# Shaping an antibody interface on an ArsR-type protein

The target was an HTH arsR-type domain-containing protein from Pseudomonadota: MTRIPKEKIISASEGLRAIAHEVRLSVLCNLLNGPMCVQELMEATGAAQSNLSQHLAKMRLMGVICNEKRGQQVYYRIANPAFSELVHALQNIYCPEMCKIAVKEG

The starting binder was an antibody Fv: VH: EVQLVESGGGLVQPGGSLRLSCAASGFDIENYSIHWVRQAPGKGLEWVGWILPFFLLSNYADSVKGRFTISADTSKNTAYLQMNSLRAEDTAVYYCARKKLLYSSSGRASFFFVYWGQGTLVTVSS VL: DIQMTQSPSSLSASVGDRVTITCRASQDIYERLAWYQQKPGKAPKLLIYSADNLQSGVPSRFSGSGSGTDFTLTISSLQPEDFATYYCQQNYILPYTFGQGTKVEIK

Co-folded model of the target and the binder:
Amino acid sequence: MTRIPKEKIISASEGLRAIAHEVRLSVLCNLLNGPMCVQELMEATGAAQSNLSQHLAKMRLMGVICNEKRGQQVYYRIANPAFSELVHALQNIYCPEMCKIAVKEG
Amino acid sequence: EVQLVESGGGLVQPGGSLRLSCAASGFDIENYSIHWVRQAPGKGLEWVGWILPFFLLSNYADSVKGRFTISADTSKNTAYLQMNSLRAEDTAVYYCARKKLLYSSSGRASFFFVYWGQGTLVTVSS
Amino acid sequence: DIQMTQSPSSLSASVGDRVTITCRASQDIYERLAWYQQKPGKAPKLLIYSADNLQSGVPSRFSGSGSGTDFTLTISSLQPEDFATYYCQQNYILPYTFGQGTKVEIK
């Protein structure tokens, strides 16, 4: 049987939509290297705090990332290994430089 | 413990078909890419293709594109390589492999092939 | 596709020798290079990842160096268990490609 169940197609589509944005892709690229707090993600992505927080909330709601408390800080990490695999596949298609986002924007 | 076990190799005539299995244990194949790599007798390694079941993504080397299909049955935790229109040059030991996320001394992470099955031999001969 | 060229194709060496194997990529692959060891009848075993990082469980006599297009695997003091075929692999873009292999034989 080569037919793919509709629910699998919907799930894959929702997963792709959850990361289809330059800020959200930048977040994933940075989280591939380990957990990061909001301040670190702001510096790495160049996104303003309110904009980044909206993207993080969407990614968390969609199951792309989760958070963990470390002392008084909240760190984000990639929740499902499939998204780590996807980021790696995108690097192989485009190049590793797609994930090297300058943090010098002020 | 992550393990991969190939099966289904054998002797097949040119133009024939064969399906290989890659039974996985120790992880959920839905969330990881599974790759096929082959090695012709006395020759080097050749990447064949991959599947990432969660996103329904797959890709193939040009040498097999259109003839080989990689699929997964996540309920059986098993990936498959369907080989059609087989040719003598497809004779090889076929490995399935999974990558592991590894960290460099600089702190950058990337995926490298760490987990390999034992291989299964496919012989395409008249 | 990225062509990976290894040199030499084979070599003979004695226990205790320093062995050097080179690998050249047809374009810049940065540090996205792996080295594998393969013994007859066995699957490849990862030795070095990201050009110069030693995989867990691999003896420290193995080392890697290089970036860009030119890479080197070194065995500082060859041991009896090191007689095998060695492959480099670019892990930069699909399709992944391997060098043709270097067979290390006992003299």

The site was mostly helical. Heavy CDR-H2 covered a hydrophobic patch that included target Ile9, Leu16, Phe83 and Leu86. Heavy CDR-H1 lay beside target Glu85, CDR-H3 reached target Leu32, Asn33 and His88, and the light chain met target Asn92, Pro96 and Glu97.

All structures and binding outcomes here came from computation rather than measurement. Antibody residues are labelled heavy or light and numbered sequentially along each chain; unlabelled residues belong to the target. Each variant was compared with its parent, the best design up to that point.

## The light chain at Asn92, Pro96 and Glu97

The first variant carried light N91D/Y92V. Light Asn91 had only grazed His88 and Asn92, while light Tyr92 rested on Pro96. Predicted binding improved, and this variant became the parent. Light Asp91 formed a hydrogen bond to His88, both new residues made backbone hydrogen bonds to Asn92, and light Val92 kept the Pro96 contact. A carboxylate is a good partner for histidine, which may have helped, but neither mutation was tested alone.

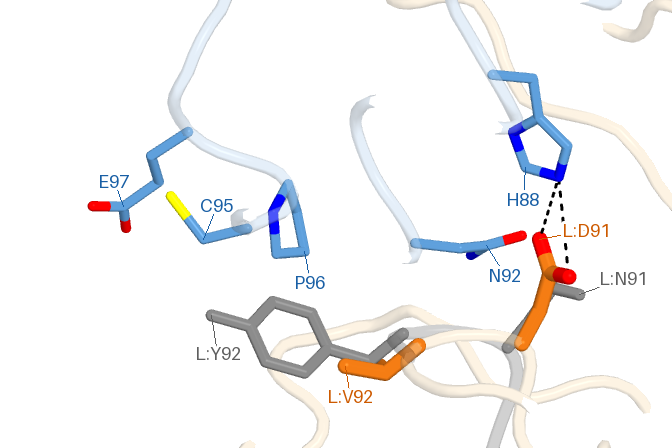
Light N91D/Y92V is shown with old side chains in gray, new ones in orange, and target His88, Asn92, Cys95, Pro96 and Glu97 in blue. In every panel, a dashed line is a polar contact in that particular model; the text counts only contacts that most of the models share.

Light R32Y replaced an arginine that lay against Pro96. Predicted binding was unchanged, so the parent was kept. The tyrosine hydrogen-bonded to Glu97, apparently trading one contact for another of similar worth.

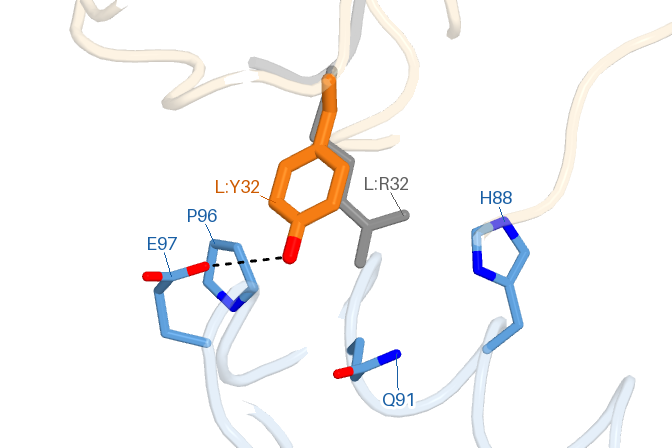
Light R32Y is shown near target His88, Gln91, Pro96 and Glu97.

## The heavy chain around Phe83, Glu85 and His88

Heavy F54K/K99L came together with light V92Y. Heavy Phe54 had touched Ala82 and Phe83, heavy Lys99 had hydrogen-bonded to His88, and light Val92 had contacted Asn92 and Pro96. The combination improved predicted binding and was carried forward.

Heavy Lys54 kept both neighbours, probably through the hydrocarbon part of its side chain, whereas heavy Leu99 scarcely reached the target. The restored light Tyr92 kept the valine's contacts and added a hydrogen bond to Glu97. Nearby, light Glu31 gained a salt bridge to Lys100, and the backbones of light Leu94 and target Asn92 became hydrogen-bonded. These gains may have outweighed the lost bond to His88, though no single mutation could be credited.

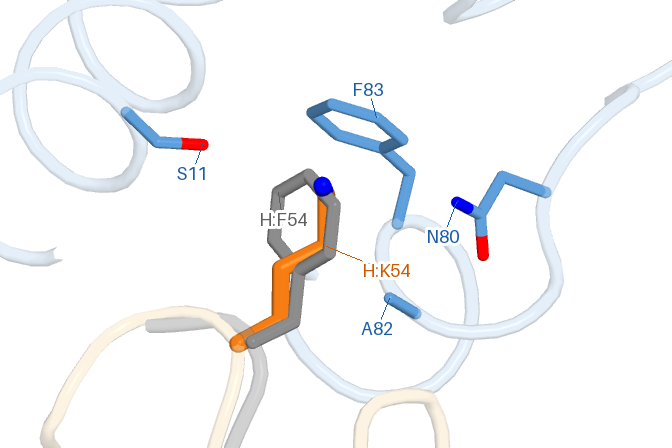
Heavy F54K is shown with target Ser11, Asn80, Ala82 and Phe83.

Heavy L52R changed a leucine seated against Glu85 and Leu86. Predicted binding was greatly reduced, and the parent stayed. No reliable bound arrangement emerged. Although Glu85 offered an opposite charge, the space probably could not accommodate a long side chain whose charged end needs water or well-placed partners.

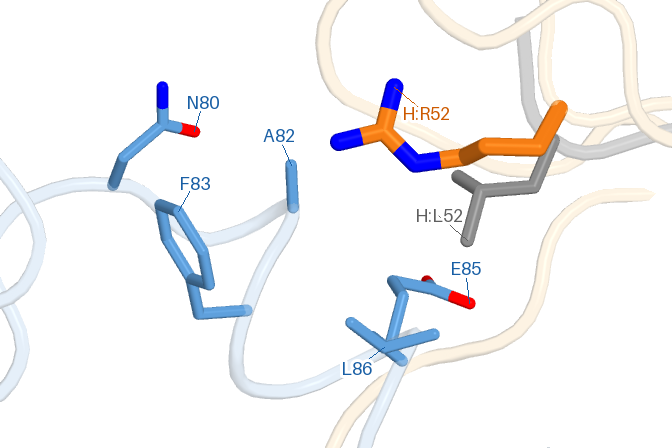
Heavy L52R is overlaid on the parent's pose beside target Asn80, Ala82, Phe83, Glu85 and Leu86.

The next variant joined heavy S33T/F111V to light D91T. Heavy Ser33 had hydrogen-bonded to Glu85, heavy Phe111 had spanned Leu32, Ser84 and His88, and light Asp91 had made a backbone hydrogen bond to Asn92. A large reduction in predicted binding ruled the set out.

Both threonines preserved those hydrogen bonds, but heavy Val111 reached only His88. Heavy Ala109 also lost contact with Leu32, and light Tyr96 lost its bond to His88. Removing the broad aromatic ring was a plausible cause, although the threonines could have contributed.

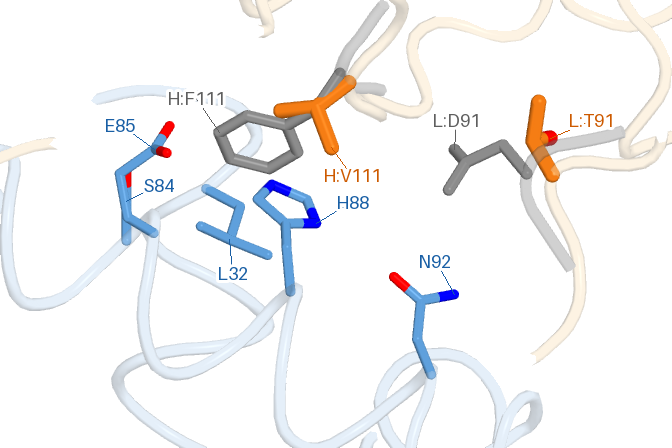
Heavy F111V and light D91T are shown with target Leu32, Ser84, Glu85, His88 and Asn92.

Heavy S33D altered only the serine bonded to Glu85. Predicted binding was sharply reduced, and the mutation was dropped. The complex could not be modelled with confidence, possibly because the aspartate put a negative charge next to that of Glu85.

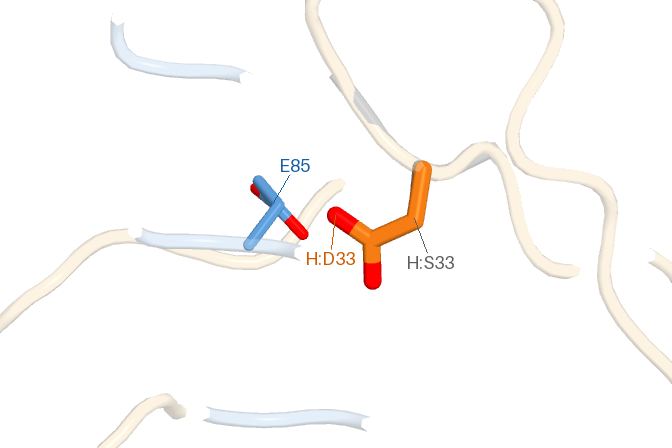
Heavy S33D is overlaid on the parent's pose beside target Glu85.

Heavy S33L exchanged the same serine, with its bond to Glu85, for leucine. This improved predicted binding and gave a new parent. Heavy Leu33 made a backbone hydrogen bond to Glu85 while its side chain settled against Glu85 and Ala89. The gain came even though light Tyr30 lost contact with Glu97 and light Glu31 lost its salt bridge. Added nonpolar contact was the likely reason: glutamate has a hydrocarbon stem as well as a charged tip, so its best neighbour need not be polar.

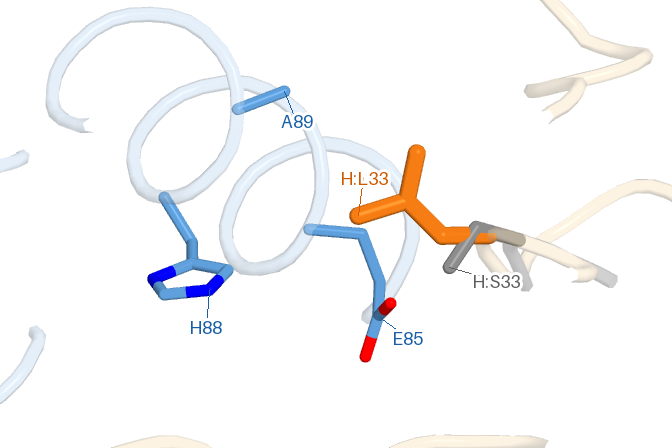
Heavy S33L is shown with target Glu85, His88 and Ala89.

## Contacts at Pro81, Ile9 and Asn92

Heavy Y32W was combined with light L94N/Y96L. Heavy Tyr32 had leaned on Pro81 and Glu85. Both light residues had touched and hydrogen-bonded to Asn92, and light Tyr96 also bonded to His88. The variant left predicted binding unchanged and was not adopted. Heavy Trp32 and light Asn94 preserved the earlier contacts, while light Leu96 only brushed Asn92. Light Asp91 regained a bond to His88, perhaps offsetting those lost with the tyrosine.

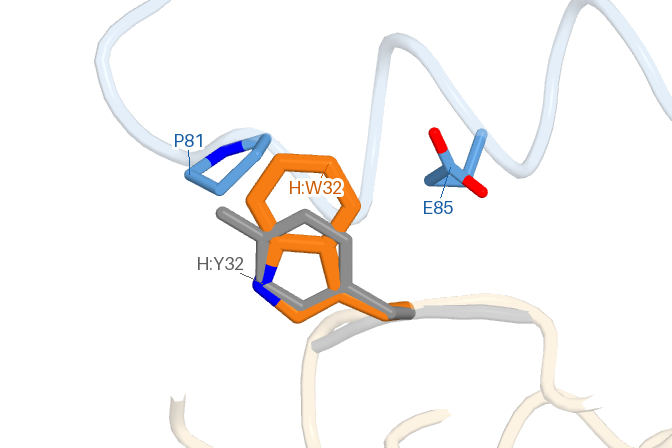
Heavy Y32W is shown against target Pro81 and Glu85.

Heavy L56V shortened a side chain that met Ile4, Ile9 and Ala12. With predicted binding unchanged, the parent remained. The valine touched Ile4 and Lys8, suggesting that a smaller hydrophobic residue could find comparable contact here.

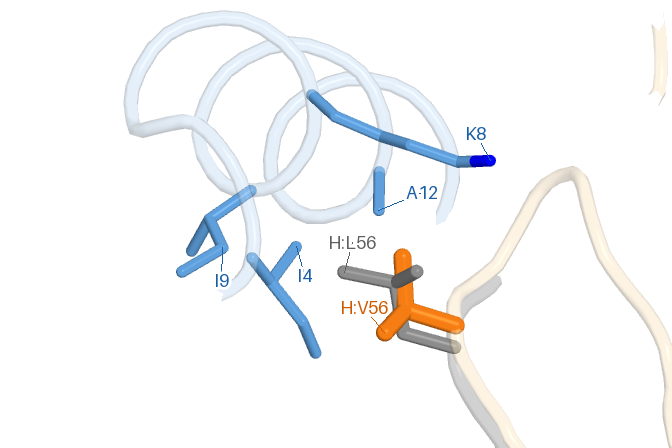
Heavy L56V is shown among target Ile4, Lys8, Ile9 and Ala12.

Light Y92K replaced the tyrosine that covered Pro96 and bonded to Glu97. Predicted binding held steady, and the tyrosine was retained. The lysine still lay on Pro96 and made a backbone hydrogen bond to Asn92, while light Tyr30 picked up a bond to Glu97. Tyrosine, valine and lysine had now all reached Pro96, so that contact did not appear to require a ring.

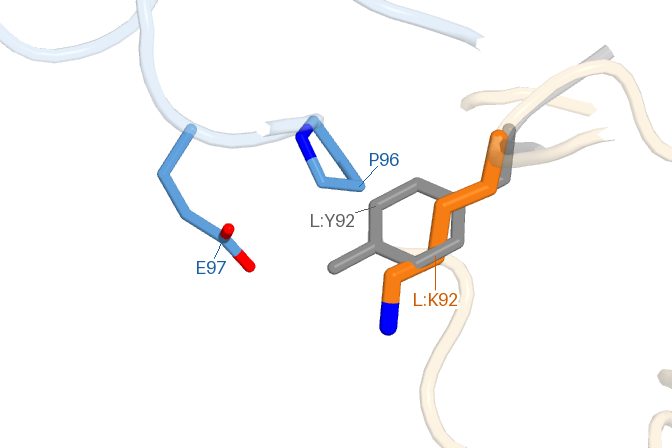
Light Y92K is shown beside target Pro96 and Glu97.

Light L94N was then tried alone, changing a leucine that touched Asn92 and shared a backbone-to-backbone hydrogen bond with it. Predicted binding was unchanged, as was the parent. The asparagine kept that bond and added contacts with Asn92 and Ile93, but light Tyr96 lost its bond to Asn92. An interaction made through the main chain probably left some freedom in the choice of side chain.

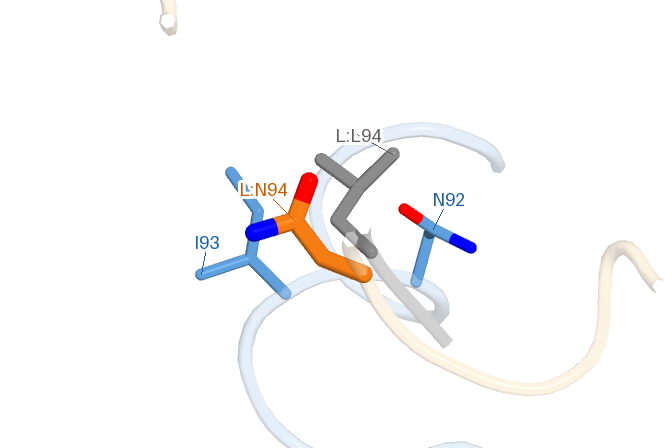
Light L94N is shown with target Asn92 and Ile93.

## The heavy loops from His88 to the hydrophobic patch

Heavy F111M was paired with light R32H. Heavy Phe111 had contacted Leu32, Ser84 and His88, whereas light Arg32 now only skimmed His88, Asn92 and Pro96. The pair made no appreciable difference to predicted binding and was set aside. Heavy Met111 touched Ser84, Glu85 and His88, light His32 bonded to Glu97, and light Glu31 recovered its salt bridge to Lys100. Methionine may have filled the space better than valine had, though the accompanying mutations clouded that comparison.

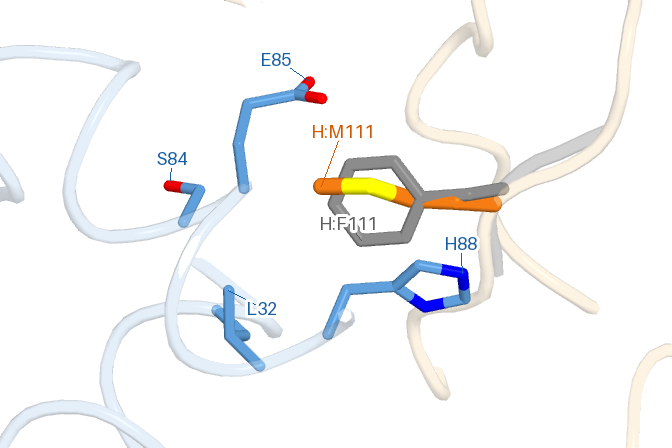
Heavy F111M is shown with target Leu32, Ser84, Glu85 and His88.

Heavy N31Y/L33S changed two CDR-H1 residues. Heavy Asn31 had touched Ala82 and bonded to its backbone, and heavy Leu33 had rested on Glu85 and Ala89. Predicted binding was reduced, so neither mutation was kept. Heavy Tyr31 preserved the Ala82 contacts and reached Asn80. Heavy Ser33 hydrogen-bonded to Glu85 but gave up the leucine's nonpolar contacts. Given the earlier result for heavy S33L alone, this reversal was the likelier cause.

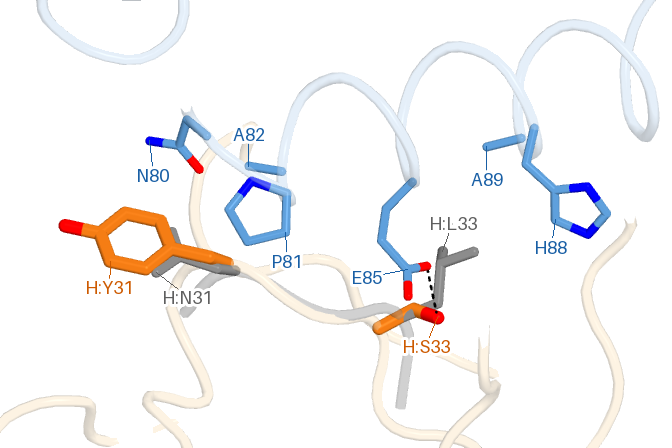
Heavy N31Y/L33S is shown with target Asn80, Pro81, Ala82, Glu85, His88 and Ala89.

Heavy F55G/Y103W was accompanied by light I93L. Heavy Phe55 had nestled among Gly15, Leu16, Ala82, Phe83 and Leu86. Heavy Tyr103 had touched Asn33 and bonded to the Leu32 backbone, while light Ile93 hardly met Asn92 and Pro96. Predicted binding was greatly reduced, and the parent stood. The variant had no dependable placement on the target. Emptying the hydrophobic pocket was the most plausible explanation, but the glycine mutation was not isolated.

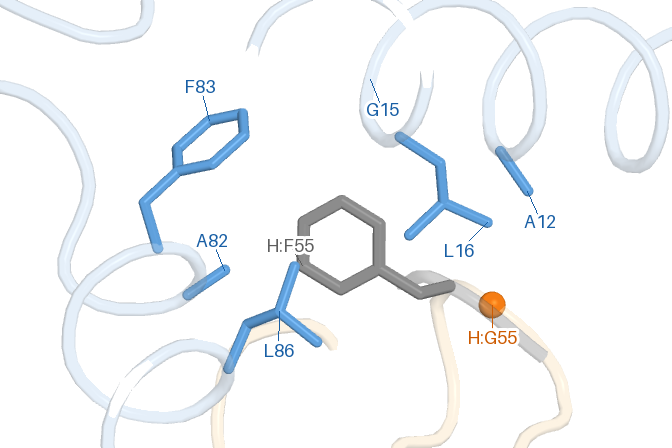
Heavy F55G is overlaid on the parent's pose among target Ala12, Gly15, Leu16, Ala82, Phe83 and Leu86.

Heavy L56G/Y103L replaced the leucine on Ile4, Ile9 and Ala12 and the tyrosine at Leu32 and Asn33. This pair reduced predicted binding and was discarded. Heavy Gly56 kept only a glancing contact with Ile4, and heavy Phe55 exchanged Leu16 for Ala12. Heavy Leu103 still touched Asn33 but had no hydroxyl for the Leu32 backbone. Either loss, or both, could have mattered.

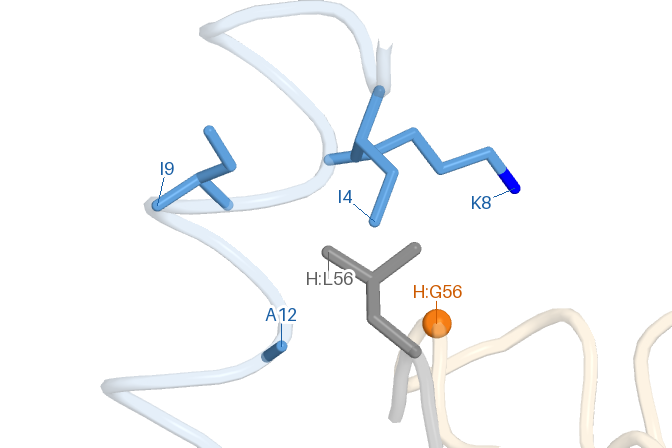
Heavy L56G is shown with target Ile4, Lys8, Ile9 and Ala12.

## The interface as a whole

The best design carried heavy S33L/F54K/K99L and light N91D, and its predicted binding was greatly improved over the start: VH: EVQLVESGGGLVQPGGSLRLSCAASGFDIENYLIHWVRQAPGKGLEWVGWILPKFLLSNYADSVKGRFTISADTSKNTAYLQMNSLRAEDTAVYYCARLKLLYSSSGRASFFFVYWGQGTLVTVSS VL: DIQMTQSPSSLSASVGDRVTITCRASQDIYERLAWYQQKPGKAPKLLIYSADNLQSGVPSRFSGSGSGTDFTLTISSLQPEDFATYYCQQDYILPYTFGQGTKVEIK

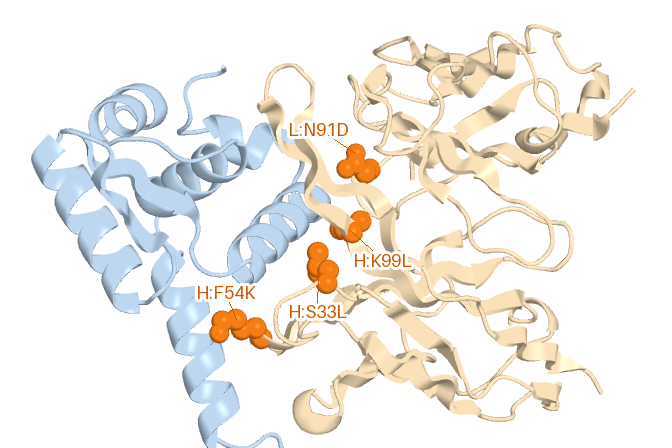
The whole complex is shown with the target in pale blue, the binder in pale orange, and side chains that differ from the start as orange spheres.

The predictions favored a hydrophobic centre, with heavy Leu33 against Glu85 and Ala89, heavy Leu52 against Glu85 and Leu86, and heavy Phe55 in the pocket lined by Leu16 and Phe83. Leucine or valine served at heavy position 56. Combined mutations pointed, less directly, to keeping phenylalanine or methionine at heavy position 111 and a hydrogen-bonding tyrosine at heavy position 103.

On the light chain, the favored design held Asn92 through backbone hydrogen bonds from light Asp91 and light Leu94, while light Tyr96 bonded to His88 and Asn92. Light positions 32, 92 and 94 tolerated other side chains, and a new hydrogen bond there did not guarantee better predicted binding.

The clearest things to avoid were aspartate at heavy position 33 and arginine at heavy position 52. The predictions also disfavored the variants that cut heavy Phe55 or heavy Leu56 down to glycine, or heavy Phe111 down to valine, although each carried other mutations too.